Q: The target is very short patch repair endonuclease from Pseudomonadota.

Target sequence: MADRISQEARSRLMSRIRSKDTAPERAVRSLLHSLGFRFRLHRKDLPGTPDIVLPGRAAVVFVHGCFWHGHACKVDKMPKSRTDYWGPKIEANRARDVRKAAKLRRLGWKVVTVYECELKQPERLARRLQTRIGS

Starting minibinder sequence: SEEEKESLRKLKEMANEMEQKVYEIARENPDITKEELEERLKEAFYEKLYTKMNDDQQERPFNFLKELIDVYFEER

Here is the predicted structure of the unmutated complex.
Amino acid sequence: MADRISQEARSRLMSRIRSKDTAPERAVRSLLHSLGFRFRLHRKDLPGTPDIVLPGRAAVVFVHGCFWHGHACKVDKMPKSRTDYWGPKIEANRARDVRKAAKLRRLGWKVVTVYECELKQPERLARRLQTRIGS
Amino acid sequence: SEEEKESLRKLKEMANEMEQKVYEIARENPDITKEELEERLKEAFYEKLYTKMNDDQQERPFNFLKELIDVYFEER
């Protein structure tokens, strides 16, 4: 076995690390597109820098990884050691998520949060997105 | 911006360190499973996986770690 990954694989990985979006974000965008929604990406002029913005519907979507945002599911496990270290960090992230959503709602935006585990049930997620955004 | 450039530099440095660590662990544990390798990398890099990038980019090291492990097992 080589002592490093191939240059081709390394180039692909480094290209993805430069991108701000994630596989879950791309999946949610694809789902929104299939539902007929028009949207823009990564508007930095909005508080919290939501991942997806639907200006015609006054709605924003955050797409969260389950581990980093403290979602109660089984997708990503807390490391078995150092819960005294990780717990406060996850808790701080959740508090920040709440503040971002509150700011956007005060500005008149509908705020929808999607966790990566919800992509395992895309028909359910599609119905929720239509209900929360489409009205 | 200067903050985005610094964050990307730190991510690239950590990516290089993670790749090196994968091969160190693999030399010592030739039959390691994907799940065991992931656990060891998270343990070895837990402080660096939390970066001072802007709040919306703090997940990127975790996403990179998972992708690196997949590539390692694909190419080994």

All structures and binding outcomes here are computed predictions, not measurements.

What happens when the binder's Tyr23 goes to Lys in helix 1 and its terminal Arg76 to Met?

A: The mutant ranks lower. Tyr23 lies against target Asp3 and Arg4 and hydrogen-bonds to the backbone of Arg4 and Ile5, while Arg76 only grazes target Met1. The mutant cannot be placed reliably, and neither edit can be blamed alone.

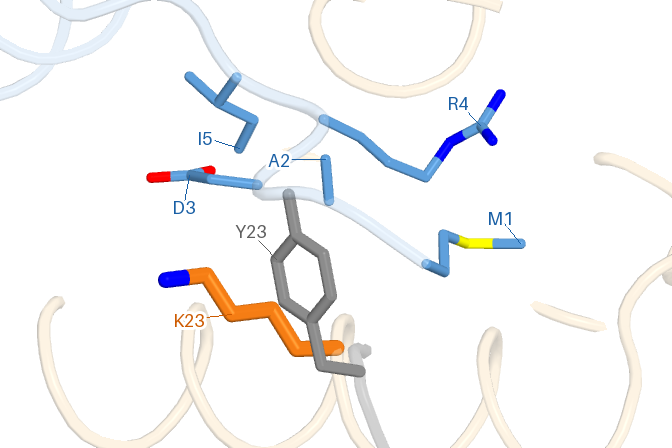
Tyr23 to Lys near target Asp3, Arg4 and Ile5, with the old side chain gray, the new one orange and target residues blue. Throughout, dashed lines are the polar contacts of just the one model drawn; a bond that most other predictions lack is treated as absent in the text.

Q: What about Lys42 to Val in helix 2, with Glu67 to Gln in helix 3?

A: Predicted binding is essentially unchanged. Val42 reaches target Trp86, where lysine had no consistent partner, while Gln67 gives up the salt bridge to target Arg16. A gain may offset a loss.

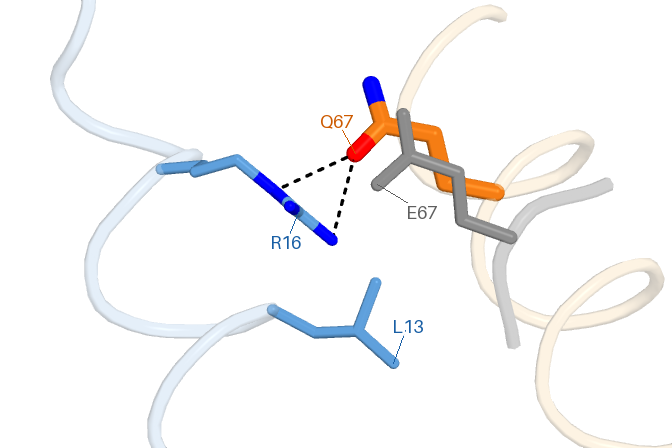
Glu67 to Gln beside target Leu13 and Arg16.

Q: And Lys12 to Glu, in helix 1?

A: It scores about level with the parent sequence. A like-charge pairing with target Arg18 becomes a salt bridge, and Glu12 also touches target Met14. The better charge match brings no evident benefit.

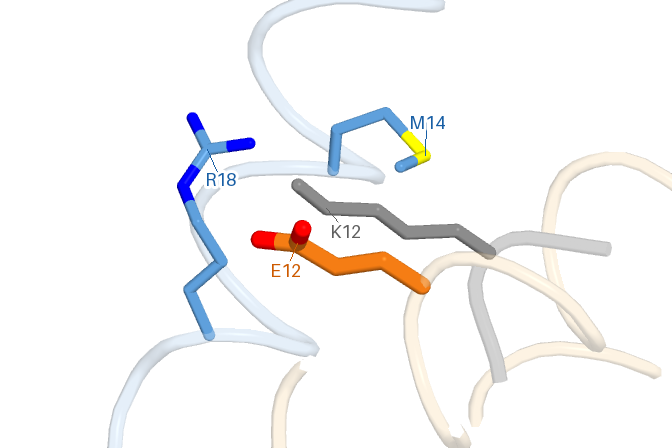
Lys12 to Glu with target Met14 and Arg18.

Q: How does Tyr46 to Trp fare, in the loop after helix 2?

A: Predicted binding is weaker. Tyr46 rests against target Tyr85 and Trp86, whereas the mutant has no dependable binding arrangement. The larger ring may be hard to accommodate.

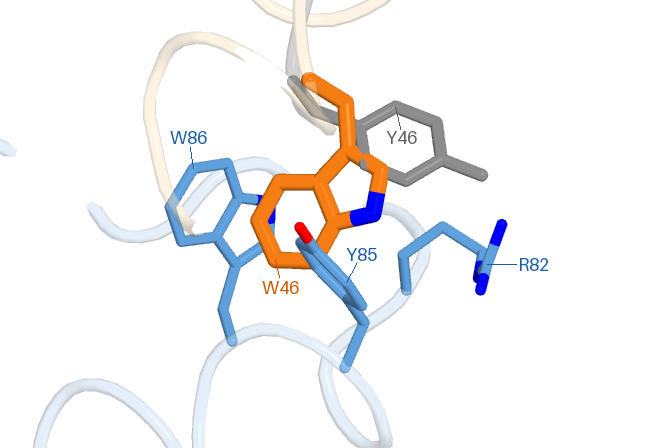
Tyr46 to Trp, overlaid on the earlier pose, near target Arg82, Tyr85 and Trp86.

Q: What does Glu67 to Thr do?

A: This mutant scores below the parent sequence. Glutamate pairs with target Arg16, while threonine leaves the placement uncertain. Since the Gln67 mutant held level, albeit alongside Val42, threonine's short, branched shape, a poor fit for helices, may matter beyond the lost charge.

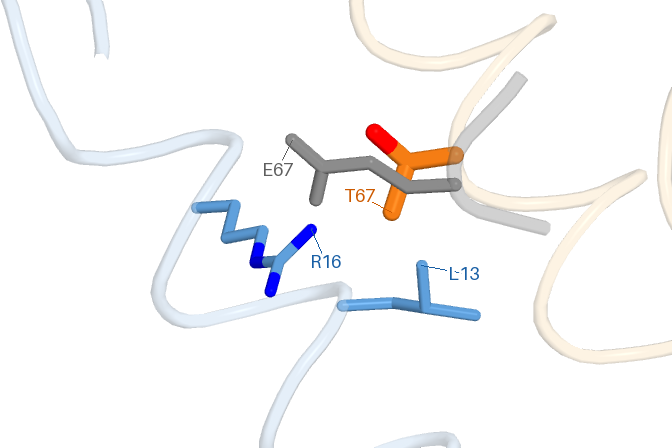
Glu67 to Thr near target Leu13 and Arg16.

Q: And Phe62 to His, in helix 3?

A: Predicted binding is reduced. Phe62 nestles against target Phe67 and Trp68, and no trustworthy pose emerges with histidine. A smaller, more polar ring probably suits this aromatic patch less well.

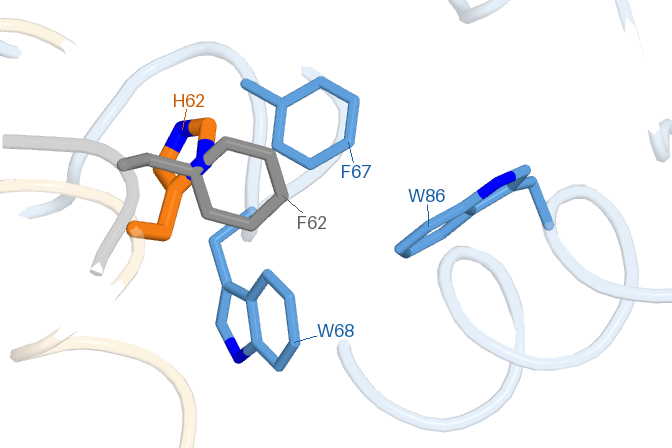
Phe62 to His with target Phe67, Trp68 and Trp86.

Q: What about Lys42 to Pro?

A: The mutant is predicted to bind more tightly. Where lysine made no lasting contact, proline's compact nonpolar ring sits against target Phe67, Pro79 and Trp86, plausibly filling a hydrophobic site. Binder Glu39 and Asp55 gain salt bridges to target Lys77 and Lys89, though a few other contacts go. This becomes the parent sequence.

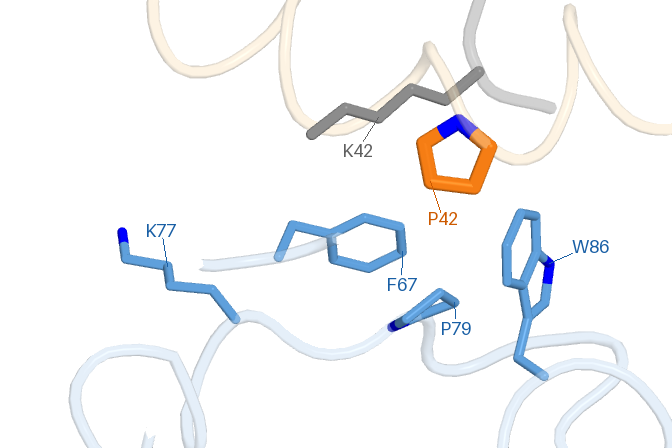
Lys42 to Pro among target Phe67, Lys77, Pro79 and Trp86.

Q: What follows from Leu11 to Asp in helix 1, with Glu59 to Ile in helix 3?

A: Predicted binding is much weaker. Leu11 only skims target Ile17 and Arg18, while Glu59 lies against target Trp68 and hydrogen-bonds to His69. The mutant has no reliable pose. Isoleucine cannot make that hydrogen bond, but either edit could be responsible.

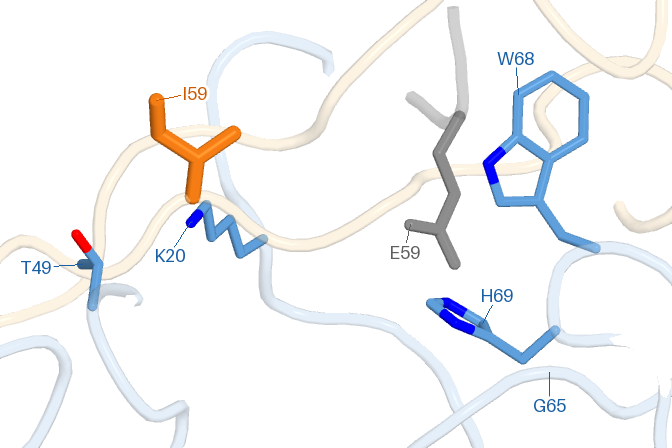
Glu59 to Ile, overlaid on the earlier pose, near target Gly65, Trp68 and His69.

Q: And Asp55 to Glu in helix 3, with Arg76 to Leu?

A: It ranks lower. The longer acid switches its salt bridge from target Lys89 to Arg96, and Leu76 settles against target Met1 and Ala2, which arginine hardly reached. Binder Pro42 loses target Phe67, and binder Glu39 loses target Lys77. Those losses may outweigh the gains, but the edits are not separated.

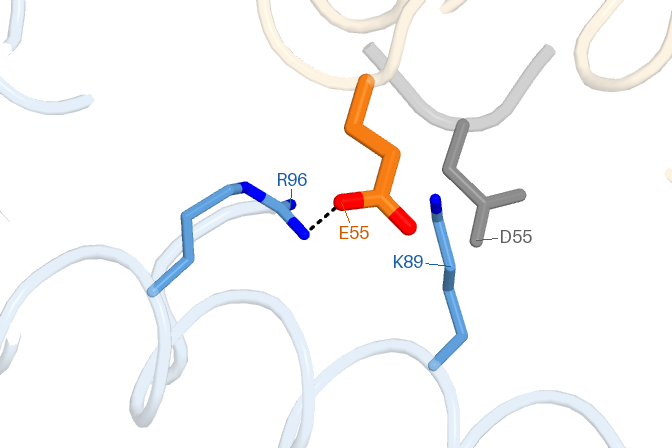
Asp55 to Glu with target Lys89 and Arg96.

Q: How about Gln20 to Glu, in helix 1?

A: Predicted binding is improved. Glutamine just brushes target Arg4, whereas glutamate forms a salt bridge with it. Binder Arg60 also gains contact with target Arg18, and some nonpolar contacts lapse, so the bridge need not be the cause. Glu20 joins Pro42 in the parent sequence.

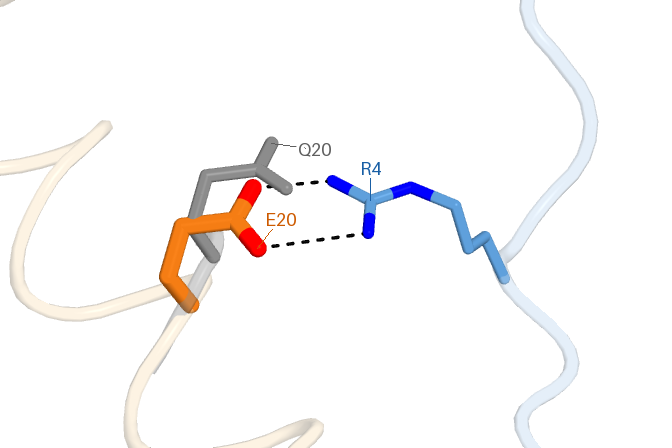
Gln20 to Glu beside target Arg4.

Q: What does Val71 to Thr do in helix 3?

A: The mutant scores far below the parent sequence. Both side chains touch target Ile5, but threonine brings a hydroxyl to a nonpolar contact, which may be costly. Distant contacts also go, including binder Pro42 with target Phe67 and binder Phe45 with target Trp86.

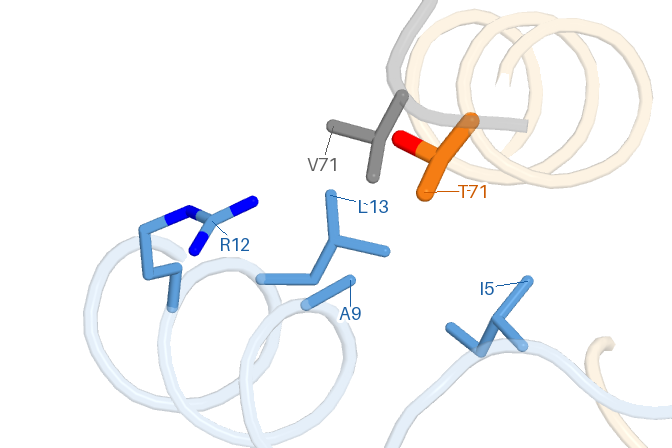
Val71 to Thr near target Ile5, Ala9 and Leu13.

Q: And Phe62 to Tyr?

A: Predicted binding stays about the same. Tyrosine keeps the contacts with target Phe67 and Trp68. Given the histidine result, a six-membered aromatic ring seems to be what counts. Phe62 stays.

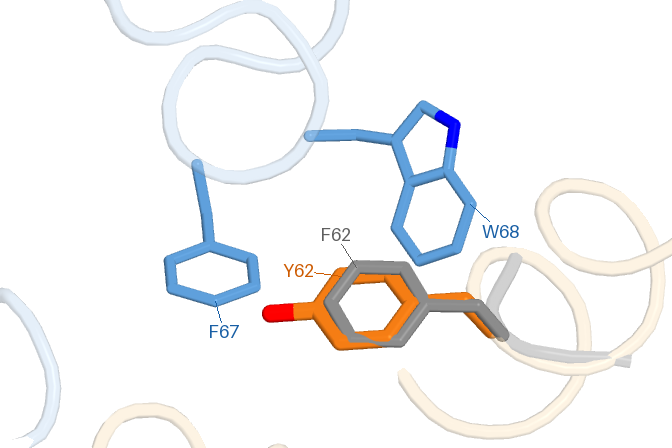
Phe62 to Tyr against target Phe67 and Trp68.

Q: What about Phe45 to Asn, in the loop after helix 2?

A: It is predicted to bind far more weakly. Phe45 contacts target Trp68 and Trp86, while asparagine finds no stable partner. The binder shifts, and its Pro42 loses target Phe67 and Pro79, suggesting that the ring helps anchor this region.

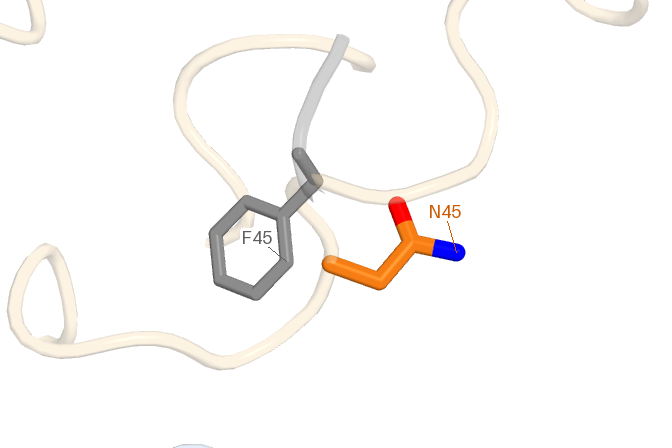
Phe45 to Asn, with the old binder overlaid on the new pose and no target residue close enough to draw.

Q: And Glu19 to Lys, in helix 1?

A: Predicted binding is sharply reduced. Glutamate forms a salt bridge with target Arg10, while lysine holds no contact and is probably repelled. Nearby, binder Asn16 loses its hydrogen bond to target Arg10, and binder Glu20 and Tyr23 both lose target Arg4.

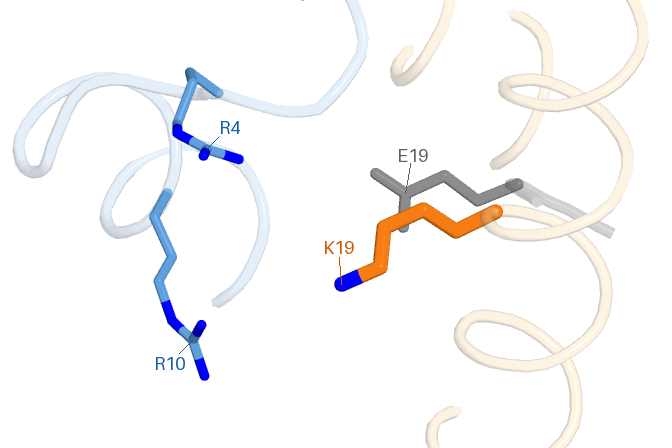
Glu19 to Lys near target Arg4 and Arg10.

Q: How do Ser7 to Asn in helix 1 and Tyr46 to Gln fare together?

A: Predicted binding is stronger. Position 7 has no regular target contact before or after. Gln46 gives up tyrosine's contacts with target Arg82, Tyr85 and Trp86, while the backbone of binder Phe45 gains a hydrogen bond to target Arg82. The contacts do not clearly explain the gain, and neither edit can claim it alone. Both enter the parent sequence.

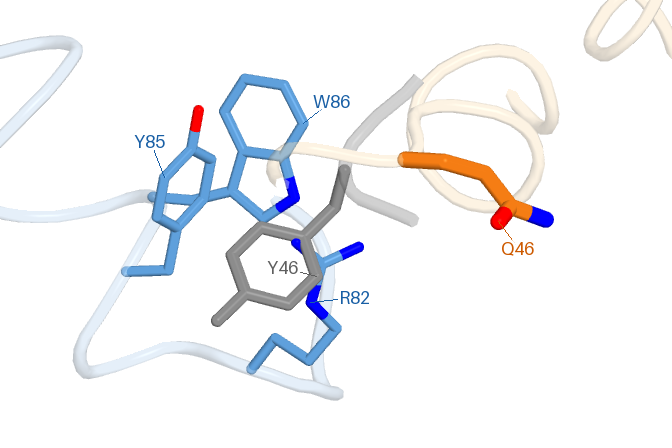
Tyr46 to Gln near target Arg82, Tyr85 and Trp86.

Q: What about Asn63 to Thr with Glu75 to Met, both in helix 3?

A: The mutant ranks below the parent sequence. Position 63 still touches target Thr22. Met75 keeps contact with target Ile5 but loses glutamate's hydrogen bonds to the side chain and backbone of target Ser6. That is a plausible cost, although Thr63 may contribute.

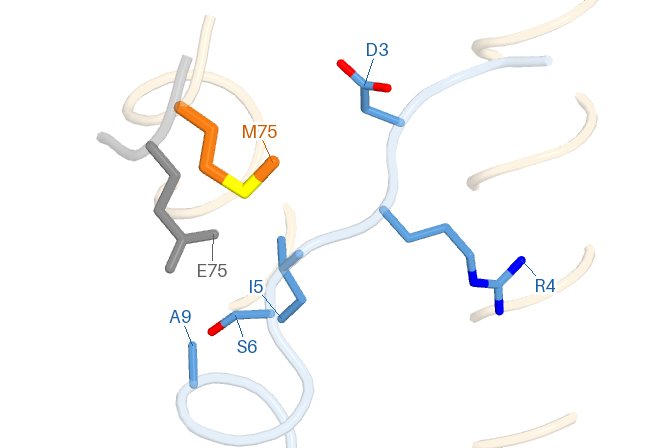
Glu75 to Met near target Ile5 and Ser6.

Q: And Phe45 to His?

A: It ranks about the same. Histidine loses phenylalanine's contact with target Trp68 and the backbone bond to Arg82, but stays against Tyr85 and Trp86 and hydrogen-bonds to Tyr85. An aromatic ring apparently supplies what asparagine could not. Phe45 is retained.

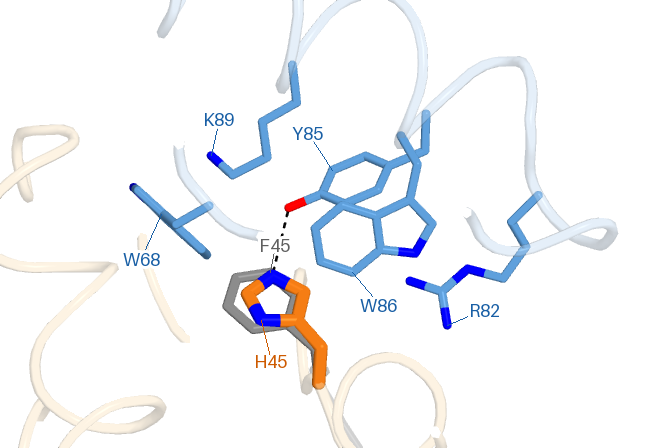
Phe45 to His among target Trp68, Arg82, Tyr85 and Trp86.

Q: What does Glu47 to Leu do in the same loop?

A: Predicted binding is much weaker. Glutamate pairs with target Arg82 and leans on Tyr85, whereas leucine keeps neither contact. Binder Glu39 also loses its salt bridge to target Lys77. This basic edge of the site seems to need a charged partner.

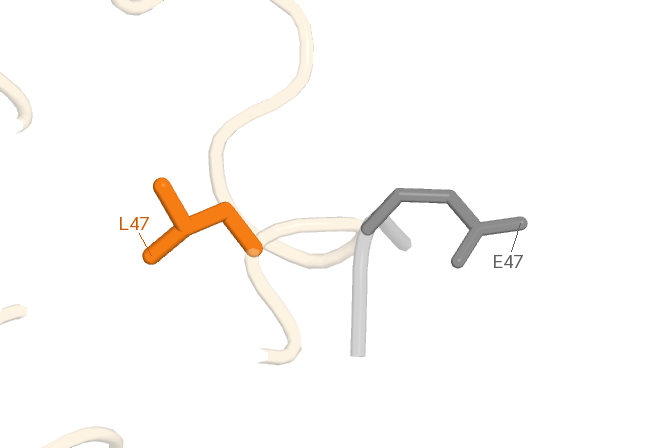
Glu47 to Leu, with the old binder overlaid on the new pose and no target residue close enough to draw.

Q: And Glu20 to Lys?

A: Predicted binding is effectively unchanged. The salt bridge to target Arg4 disappears, and lysine finds no replacement. That bridge therefore looks dispensable here, leaving the earlier gain over glutamine without a clear explanation. Glu20 stays.

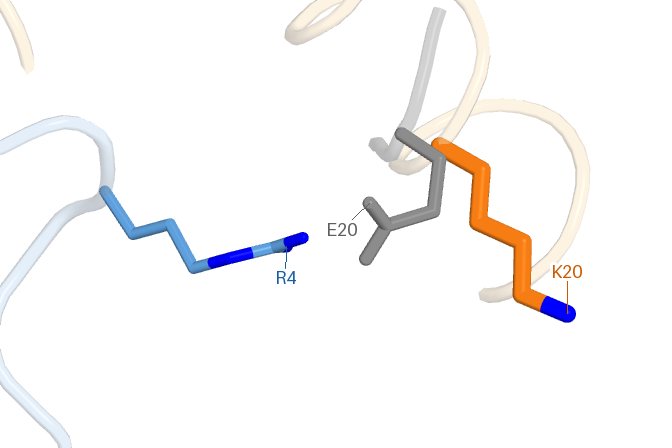
Glu20 to Lys beside target Arg4.

Q: Which design is best overall?

A: The one carrying Ser7 to Asn, Gln20 to Glu, Lys42 to Pro and Tyr46 to Gln. It ranks far above the start, and its interface is predicted with confidence.

Final sequence: SEEEKENLRKLKEMANEMEEKVYEIARENPDITKEELEERLPEAFQEKLYTKMNDDQQERPFNFLKELIDVYFEER

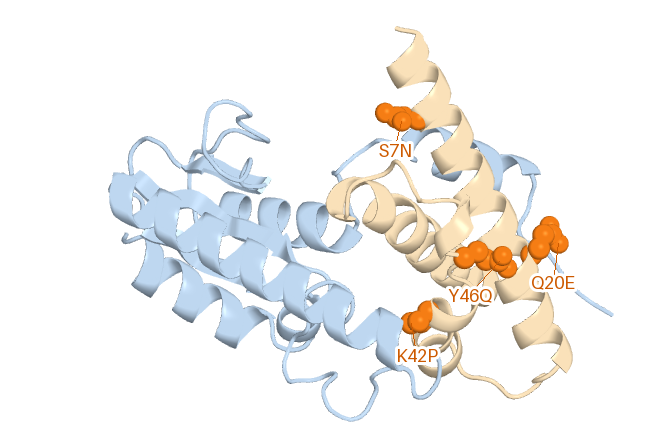
The whole final complex, with the target pale blue, the binder pale orange and side chains that differ from the start as orange spheres.

Q: What does this target want from a binder?

A: The predictions favor nonpolar and aromatic side chains against target Phe67, Trp68, Pro79, Tyr85 and Trp86: proline at binder position 42, phenylalanine or histidine at 45, and phenylalanine or tyrosine at 62. They also favor nonpolar Val71 against target Ile5.

Around these, they favor binder Glu19 facing target Arg10 and binder Glu47 facing target Arg82. Binder Glu67, paired with target Arg16, is preferred over threonine. The hydrogen bonds of binder Tyr23, Glu59 and Glu75 look worth keeping, though that evidence comes from paired edits. Not every salt bridge counts, since binder positions 12 and 20 tolerate either charge.

In the binder, the predictions argue against lysine at 19, asparagine at 45, tryptophan at 46, leucine at 47, histidine at 62 and threonine at 67 or 71.